Design review of an antibody Fv against a lipoyl-binding domain

The binder covers a largely acidic surface of strands and adjoining loops on a lipoyl-binding domain-containing protein from Enterobacteriaceae. Small nonpolar patches and exposed backbone lie between the charges. Every structure and binding outcome here comes from computation rather than experiment.

Target sequence: MAIEINVPDIGADEVEITEIPVKVGDKVEAEQSLITVEGDKASMEVPSPQAGIVKEIKVSVGDKTETGKLIMIFDSADGAAAAAPAQEEKRSRSCCCSSSGRGSERSERA

Starting Fv: VH: EVTLKESGPALVKPTQTLTLTCTFSGFSGSISKMAAGWIRQPPGKALEWLANIFRKDEKEYNPSLKNRLTISKDTSKNQVVLTMTNMDPVDTATYYCAREMAMSFRVWGQGTMVTVSS VL: DIQMTQSPSSLSASVGDRVTITCLASEDIRTSLAWYQQKPGKAPKLLIYAASYLRSGVPSRFSGSGSGTDYTLTISSLQPEDFATYYCQQYRDFPMTFGGGTKVEIK

Modelled complex:
């Protein structure tokens, strides 16, 4: 499952990418710097909005970018998918229907 | 992870210059590529932005305090320093430093209260 | 300078209530807006950036919305730990400016 990572609003219109400190395959934490950009007034770090594993990097150093533009794709299968299904399954198991779901088909009888 | 702590005098007399130091810790390396800002809050009042320093040493100051503020980095000590000249009782406030990323303040120090009185 | 007008200045609410706080910018800030929570005697804590991006570790009952000049922080079901003062901050232009704050108190 792929998660698109876009530039959040950074207080500038158009900026140039000057560094990309992560690589495809890296495990990234929330708030970790994904790219460094430079605008008129300042060089800024763009933090990751979430944890994940970098699946693709859609930009290169020297590219121009702006708010809302796609920069990376994360793989949700490692962190988010594993946590989400495990959490959902734990909740399902604590539901009363987990062990007796077969009994409900009897209404047709059989 | 990254933590910040403000230090400086608790009491300053009118007309004196205030020097505040923000010490970064909890990581390995240097603050040379980090950005930071200073924000103050008078007792019972709203937050007021003072200054930012960015990774290439670019600086921005609140123009309402023009010519009173100087911000700098001391990368050998992992410190960000703010000086504010000609202090007045209206400058009494808690002063915070904060790590800035993408123009928002992500990690804050605990703040240091500065009282300006004769 | 961009002025941020935050309303209400205070409100009283009960646990479980839906709370809405508004910030109006004096000009278009194009979602360059952050929301902070501050408890008495503590430093502010960033909740939301870019108007609607929830910071990692912030409860999902917090949400931000808005565009142009009008922005809203919503707490969908108020919890005891949410009684605090909330500030918006625009970062579209220097000087960066904060709203006047909204104190959320127990009813």
């Amino acid at each position: 499952m792929a998660i698109e990572i876009n530039v959040p609003d950074i207080g500038a219109d158009e900026v140039e990418i000057t560094e990309i400190p992560v690589k495809v395959g890296d495990k990234v934490e929330a708030e970790q710097s994904l790219i460094t950009v430079e605008g008129d007034k300042a060089s800024m770090e763009v933090p990751s909005p979430q944890a994940g594993i970098v699946k693709e990097i859609k930009v290169s150093v020297g590219d121009k970018t702006e708010t809302g533009k796609l920069i990376m794709i994360f793989d949700s299968a490692d962190g988010a998918a594993a946590a989400a299904p495990a959490q959902e399954e734990k909740r399902s198991r604590s539901c009363c229907c987990s062990s007796s779901g077969r009994g409900s088909e009897r209404s047709e009888r059989a | 992870e990254v933590t910040l702590k403000e230090s400086g005098p608790a009491l300053v007399k009118p007309t004196q210059t205030l020097t505040l130091t923000c010490t970064f810790s909890g990581f390995s390396g240097s603050i040379s590529k980090m950005a930071a800002g200073w924000i103050r809050q008078p007792p019972g009042k709203a937050l007021e932005w003072l200054a930012n320093i960015f990774r290439k040493d670019e600086k921005e100051y609140n123009p309402s305090l023009k010519n009173r503020l100087t911000i700098s980095k001391d990368t050998s000590k992992n410190q960000v320093v703010l000086t504010m000249t000609n202090m007045d009782p209206v400058d009494t406030a808690t002063y915070y430093c904060a790590r800035e990323m993408a123009m928002s303040f992500r990690v804050w120090g605990q703040g240091t209260m500065v009282t300006v009185s004769s | 300078d961009i002025q941020m007008t935050q309303s209400p200045s205070s409100l009283s609410a009960s646990v479980g209530d839906r709370v809405t706080i508004t910030c109006l910018a004096s000009e278009d800030i194009r979602t360059s807006l952050a929301w902070y929570q501050q408890k008495p005697g503590k430093a502010p804590k960033l909740l939301i950036y870019a108007a609607s991006y929830l910071r990692s570790g912030v409860p999902s009952r917090f949400s931000g919305s808005g565009s142009g000049t009008d922005y809203t922080l919503t707490i969908s079901s108020l919890q005891p730990e949410d009684f605090a003062t909330y500030y918006c901050q625009q970062y579209r232009d220097f000087p960066m400016t904060f709203g006047g704050g909204t104190k959320v108190e127990i009813k």

Binder residues carry H: for the heavy chain or L: for the light chain, and target residues have no prefix. Numbering is sequential along each chain rather than by an antibody scheme. At the start, the heavy chain lies mainly over the strands, from E19 to P47, while the light chain meets the loop from P8 to D13 and reaches E31 and K41.

The first variant is H:R106H in CDR-H3, where the arginine forms a salt bridge with E31. The prediction is an improvement on the starting design. The histidine hydrogen-bonds to E31 and rests against it, and the H:K56 backbone gains a hydrogen bond to S43. A compact polar ring may fit here better than a long charged chain. The mutation is carried forward.

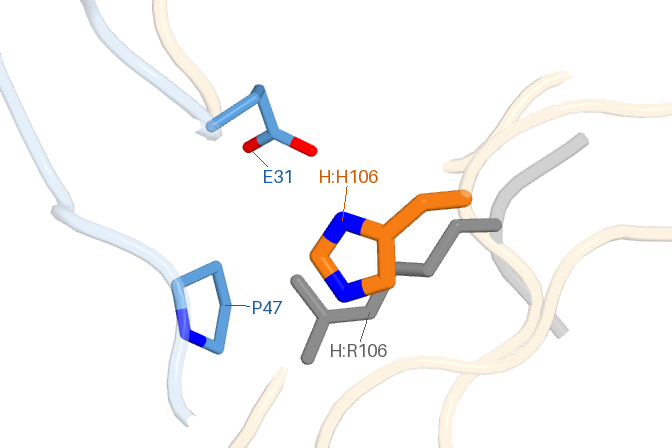
H:R106H beside target E31 and P47, with the old side chain gray, the new one orange and target residues blue. In every panel, a dashed line is a polar contact in that particular model; only those that persist from model to model count as bonds in the text.

L:Y91N/L:F94W changes CDR-L3. The tyrosine hydrogen-bonds to the D9 backbone and covers I10 and G11, while the phenylalanine lies against K41. Affinity is expected to decrease from the best design so far. The pose moves, L:N91 trades the loop contacts for a bond from its backbone to K41, and L:W94 only grazes K41. Lost aromatic packing at either site could be responsible.

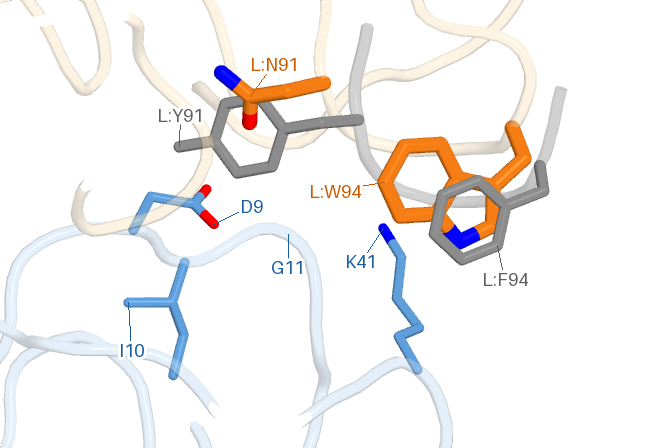
L:Y91N/L:F94W with target D9, I10, G11 and K41.

L:R92K/L:F94L replaces that same phenylalanine and an arginine that pairs with D13 and bonds through its backbone to K41. The modelled complex seems more loosely bound. In an altered pose, the lysine merely brushes G11 and the leucine has no lasting contact. Keeping a positive charge does not preserve the D13 salt bridge here, though either mutation may cause the decline.

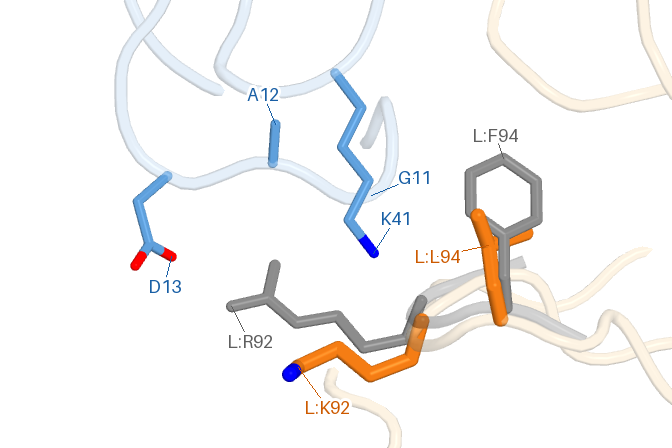
L:R92K/L:F94L with target G11, A12, D13 and K41.

L:Y53F/L:R92Y alters a CDR-L2 tyrosine lying against P8 and P85, together with the arginine paired with D13. So edited, the Fv is predicted to bind less strongly. L:F53 keeps P8 and L:Y92 keeps the backbone bond to K41, but the salt bridge goes. The binder also shifts, losing hydrogen bonds to S43 and D9. The missing charge pair is a plausible cause, but is not isolated.

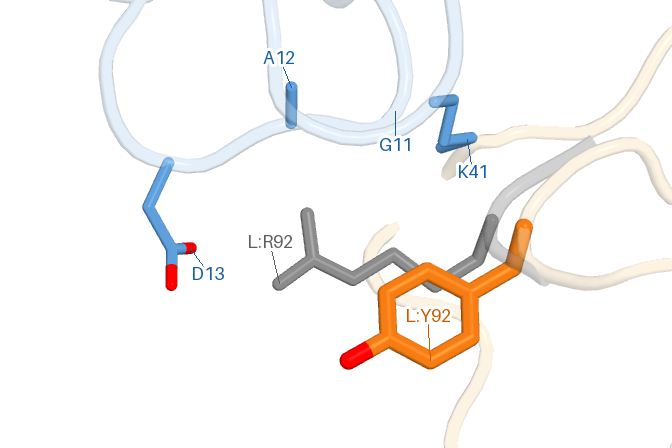
L:R92Y with target G11, A12, D13 and K41.

H:M34R replaces a CDR-H1 methionine that scarcely reaches E45. Predicted binding holds steady, and the mutation is not kept. The arginine forms a salt bridge with E45, which may add little because H:R99 already pairs with that carboxylate.

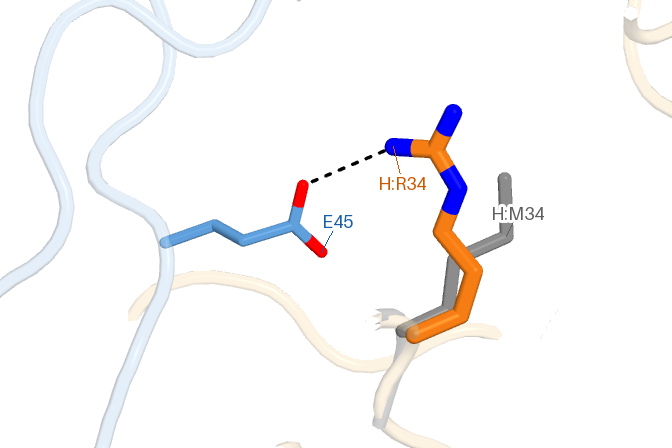
H:M34R with target E45, the old binder laid onto the new pose.

L:R30G/L:D93Y changes residues that form salt bridges with D13 and K41, respectively. The computed result is an improvement on the best design so far, and both mutations are carried forward. Neither new residue touches the target steadily, but the pose adjusts and the L:S32 backbone gains a hydrogen bond to D9. Glycine may let CDR-L1 settle more favorably, although the contacts do not fully explain the gain.

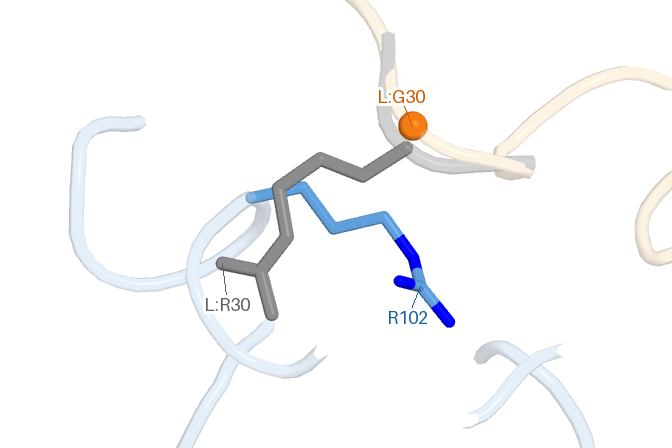
L:R30G with target R102, the old binder laid onto the new pose.

H:E100M/L:S52D replaces a CDR-H3 glutamate that grazes E45 and a CDR-L2 serine with no stable contact. Affinity is expected to increase, and both mutations are kept. Neither new side chain holds the target, yet the binder resettles: H:R55 gains a backbone-to-backbone hydrogen bond with S43, and H:M103 reaches I10. Removing a negative charge near E45 may help, but the credit cannot be divided.

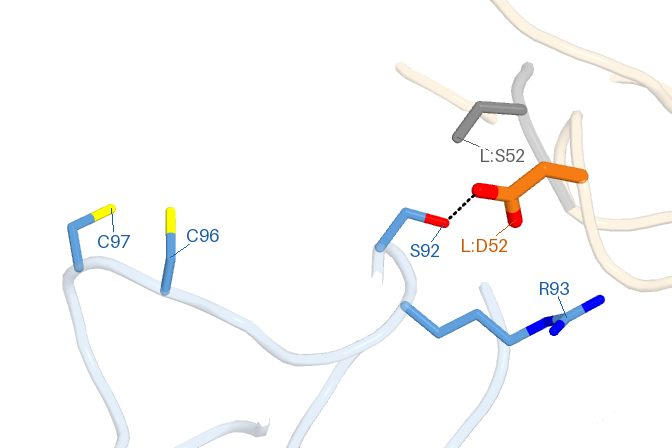
L:S52D with target S92, R93, C96 and C97.

L:T31Y changes a CDR-L1 threonine that sits against D9 and hydrogen-bonds to it. The modelled complex seems more loosely bound than the best design so far. Tyrosine still touches D9 but loses the hydrogen bond, and the neighboring L:S32 backbone bond goes too. The ring probably cannot reproduce the close fit of threonine's hydroxyl.

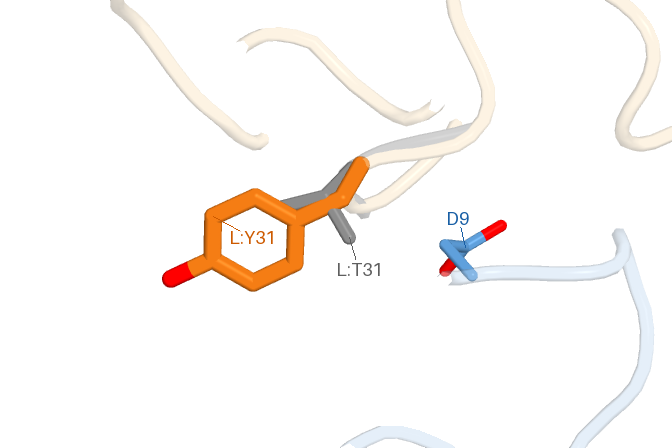
L:T31Y with target D9.

H:H106K/L:R92Q replaces the histidine bonded to E31 and the arginine that now pairs with D13, lies along G11 and A12, and bonds to the G11 backbone. This Fv is predicted to bind far less strongly. No reliable placement on the target emerges, so its contacts cannot be described. Glutamine cannot form the D13 salt bridge, but the lysine may also contribute.

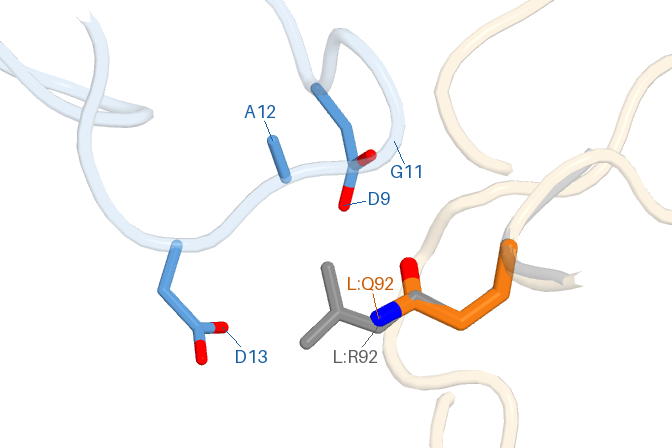
L:R92Q with target D9, G11, A12 and D13, the variant laid onto the earlier design's pose.

L:Y53N changes the tyrosine resting on P8. Computed binding stays about level, and the tyrosine is retained. The pose moves and asparagine makes no consistent contact, suggesting that this ring is dispensable, perhaps because L:Y49 also covers P8.

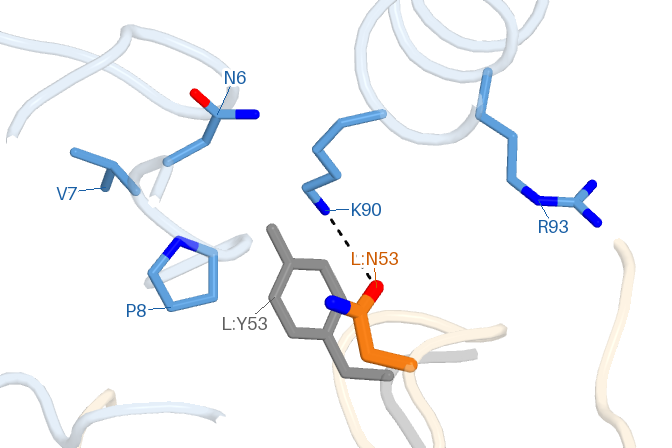
L:Y53N with target N6, V7, P8, K90 and R93.

H:A35F replaces a CDR-H1 alanine in marginal contact with E45. The prediction is a large regression from the best design so far. Phenylalanine presses against T36, S43, M44 and E45, and H:K33 gains packing on E19. However, H:R55 loses its T36 packing and S43 backbone bond, and H:K56 no longer rests against E38. The ring probably wedges CDR-H2 away from the strands.

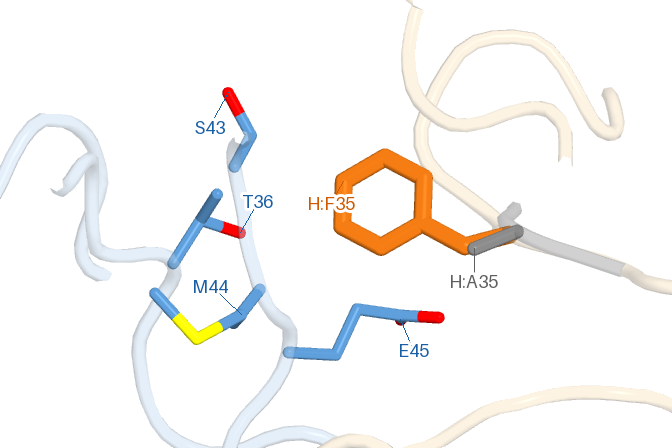
H:A35F with target T36, S43, M44 and E45.

L:L54Q changes a CDR-L2 leucine that just brushes A84. Affinity is expected to stay put, and the mutation is not adopted. The pose shifts and glutamine finds no steady partner, consistent with a peripheral position.

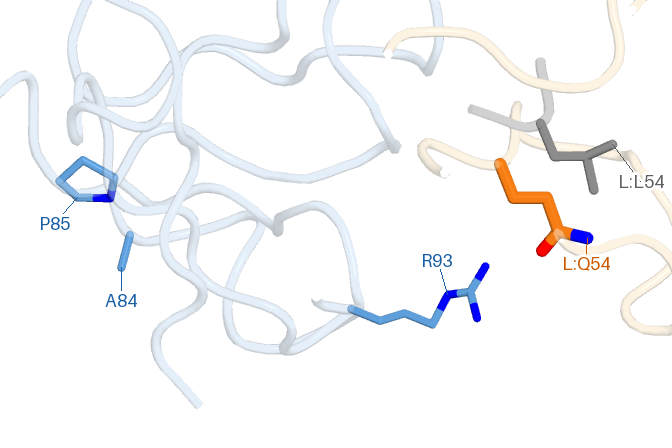
L:L54Q with target A84, P85 and R93.

H:E60D shortens a CDR-H2 glutamate that lightly touches K41. The modelled complex seems about as tightly bound, and glutamate stays. Aspartate has no persistent contact, so the original one probably contributes little.

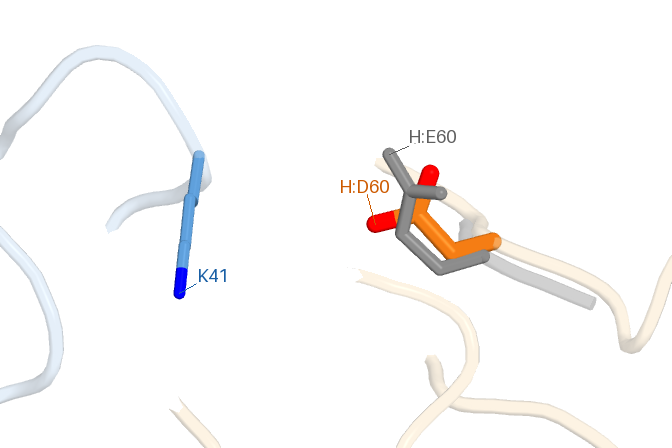
H:E60D with target K41.

L:D52T/L:S56I replaces an aspartate with no steady contact and a serine that skims A30 and P49. With these mutations, the Fv is predicted to bind less strongly. Threonine likewise finds no partner, while isoleucine lies against A30 and E31. The contacts leave the decline unexplained; a nonpolar group beside charged E31 and the loss of the aspartate are both candidates.

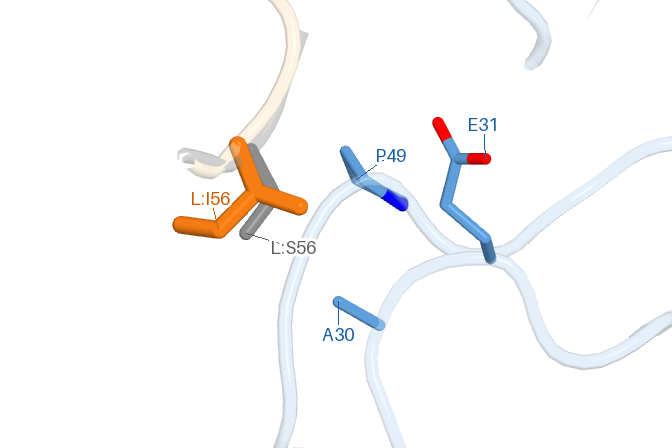
L:S56I with target A30, E31 and P49.

L:Y53S/L:Y91Q changes the tyrosine on P8 and the one that bonds to the D9 backbone and covers I10 and G11. Predicted binding deteriorates. The binder shifts, serine lets go of P8, and glutamine hardly reaches G11. Since L:Y53N alone is tolerated, loss of the L:Y91 side chain is the likelier cause.

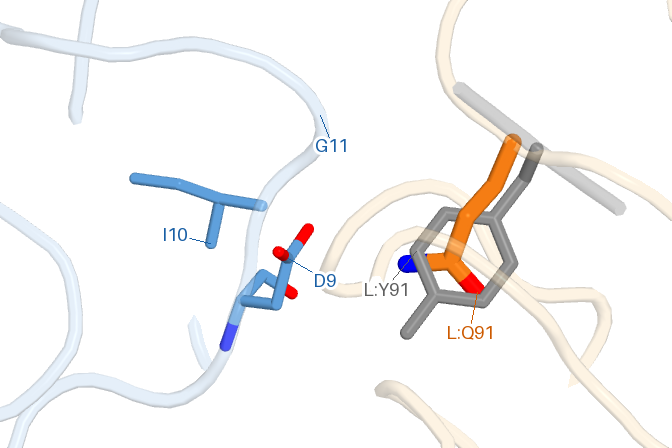
L:Y91Q with target D9, I10 and G11.

L:S32D replaces a CDR-L1 serine that hydrogen-bonds to D9 through backbone and side chain. The computed result is a large regression from the best design so far. Aspartate touches G11 but puts its negative charge beside D9, and the bonds to D9 disappear. So do those from H:K56 to S43 and L:R92 to G11. Repulsion between the carboxylates probably unsettles the wider interface.

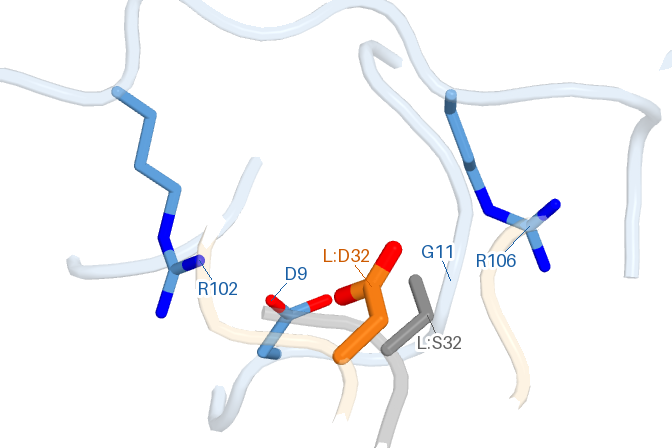
L:S32D with target D9, G11, R102 and R106.

The best design overall carries H:E100M/H:R106H/L:R30G/L:S52D/L:D93Y. It is predicted to bind far better than the start, and its interface is modelled with confidence.

Final Fv: VH: EVTLKESGPALVKPTQTLTLTCTFSGFSGSISKMAAGWIRQPPGKALEWLANIFRKDEKEYNPSLKNRLTISKDTSKNQVVLTMTNMDPVDTATYYCARMMAMSFHVWGQGTMVTVSS VL: DIQMTQSPSSLSASVGDRVTITCLASEDIGTSLAWYQQKPGKAPKLLIYAADYLRSGVPSRFSGSGSGTDYTLTISSLQPEDFATYYCQQYRYFPMTFGGGTKVEIK

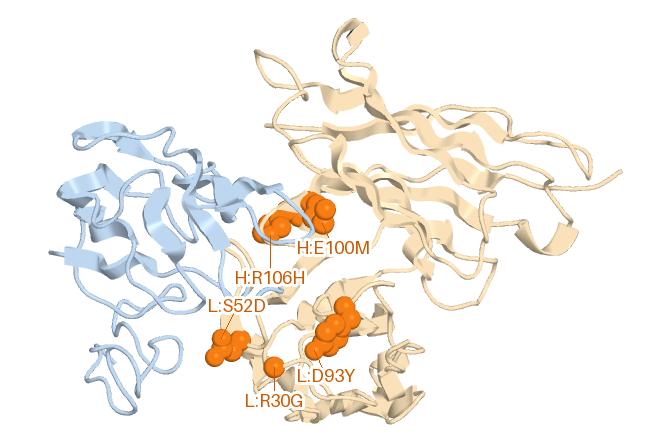
The whole final complex, with the target pale blue, the binder pale orange and side chains that differ from the start as orange spheres.

On the loop from D9 to D13, the predictions favor small hydroxyl residues at L:31 and L:32 to bond with D9, tyrosine at L:91 over I10 and G11, and arginine at L:92 for D13. Nearby, phenylalanine at L:94 suits K41. The evidence for L:91, L:92 and L:94 comes only from paired mutations. Against E31, which also pairs with L:R55, histidine is preferred to arginine at H:106.

Across the strands, the modelled interface rests on basic side chains: H:K33 and H:R55 at E19, H:K56 at E38, and H:R99 at E45. H:F54, H:M101 and H:M103 supply nonpolar packing, and H:R55 and H:A102 pair their backbones with the target's. These positions are not varied, so their importance is inferred from contacts.

The predictions argue against an acidic side chain beside D9 and against bulky rings at H:35 or L:31, while the single mutations tried at H:34, H:60, L:53 and L:54 make little difference. Extra salt bridges do not reliably help. Each predicted gain instead comes with a new hydrogen bond from the binder's backbone to D9 or S43, so the favored designs appear to be those that seat the loops closely on these residues.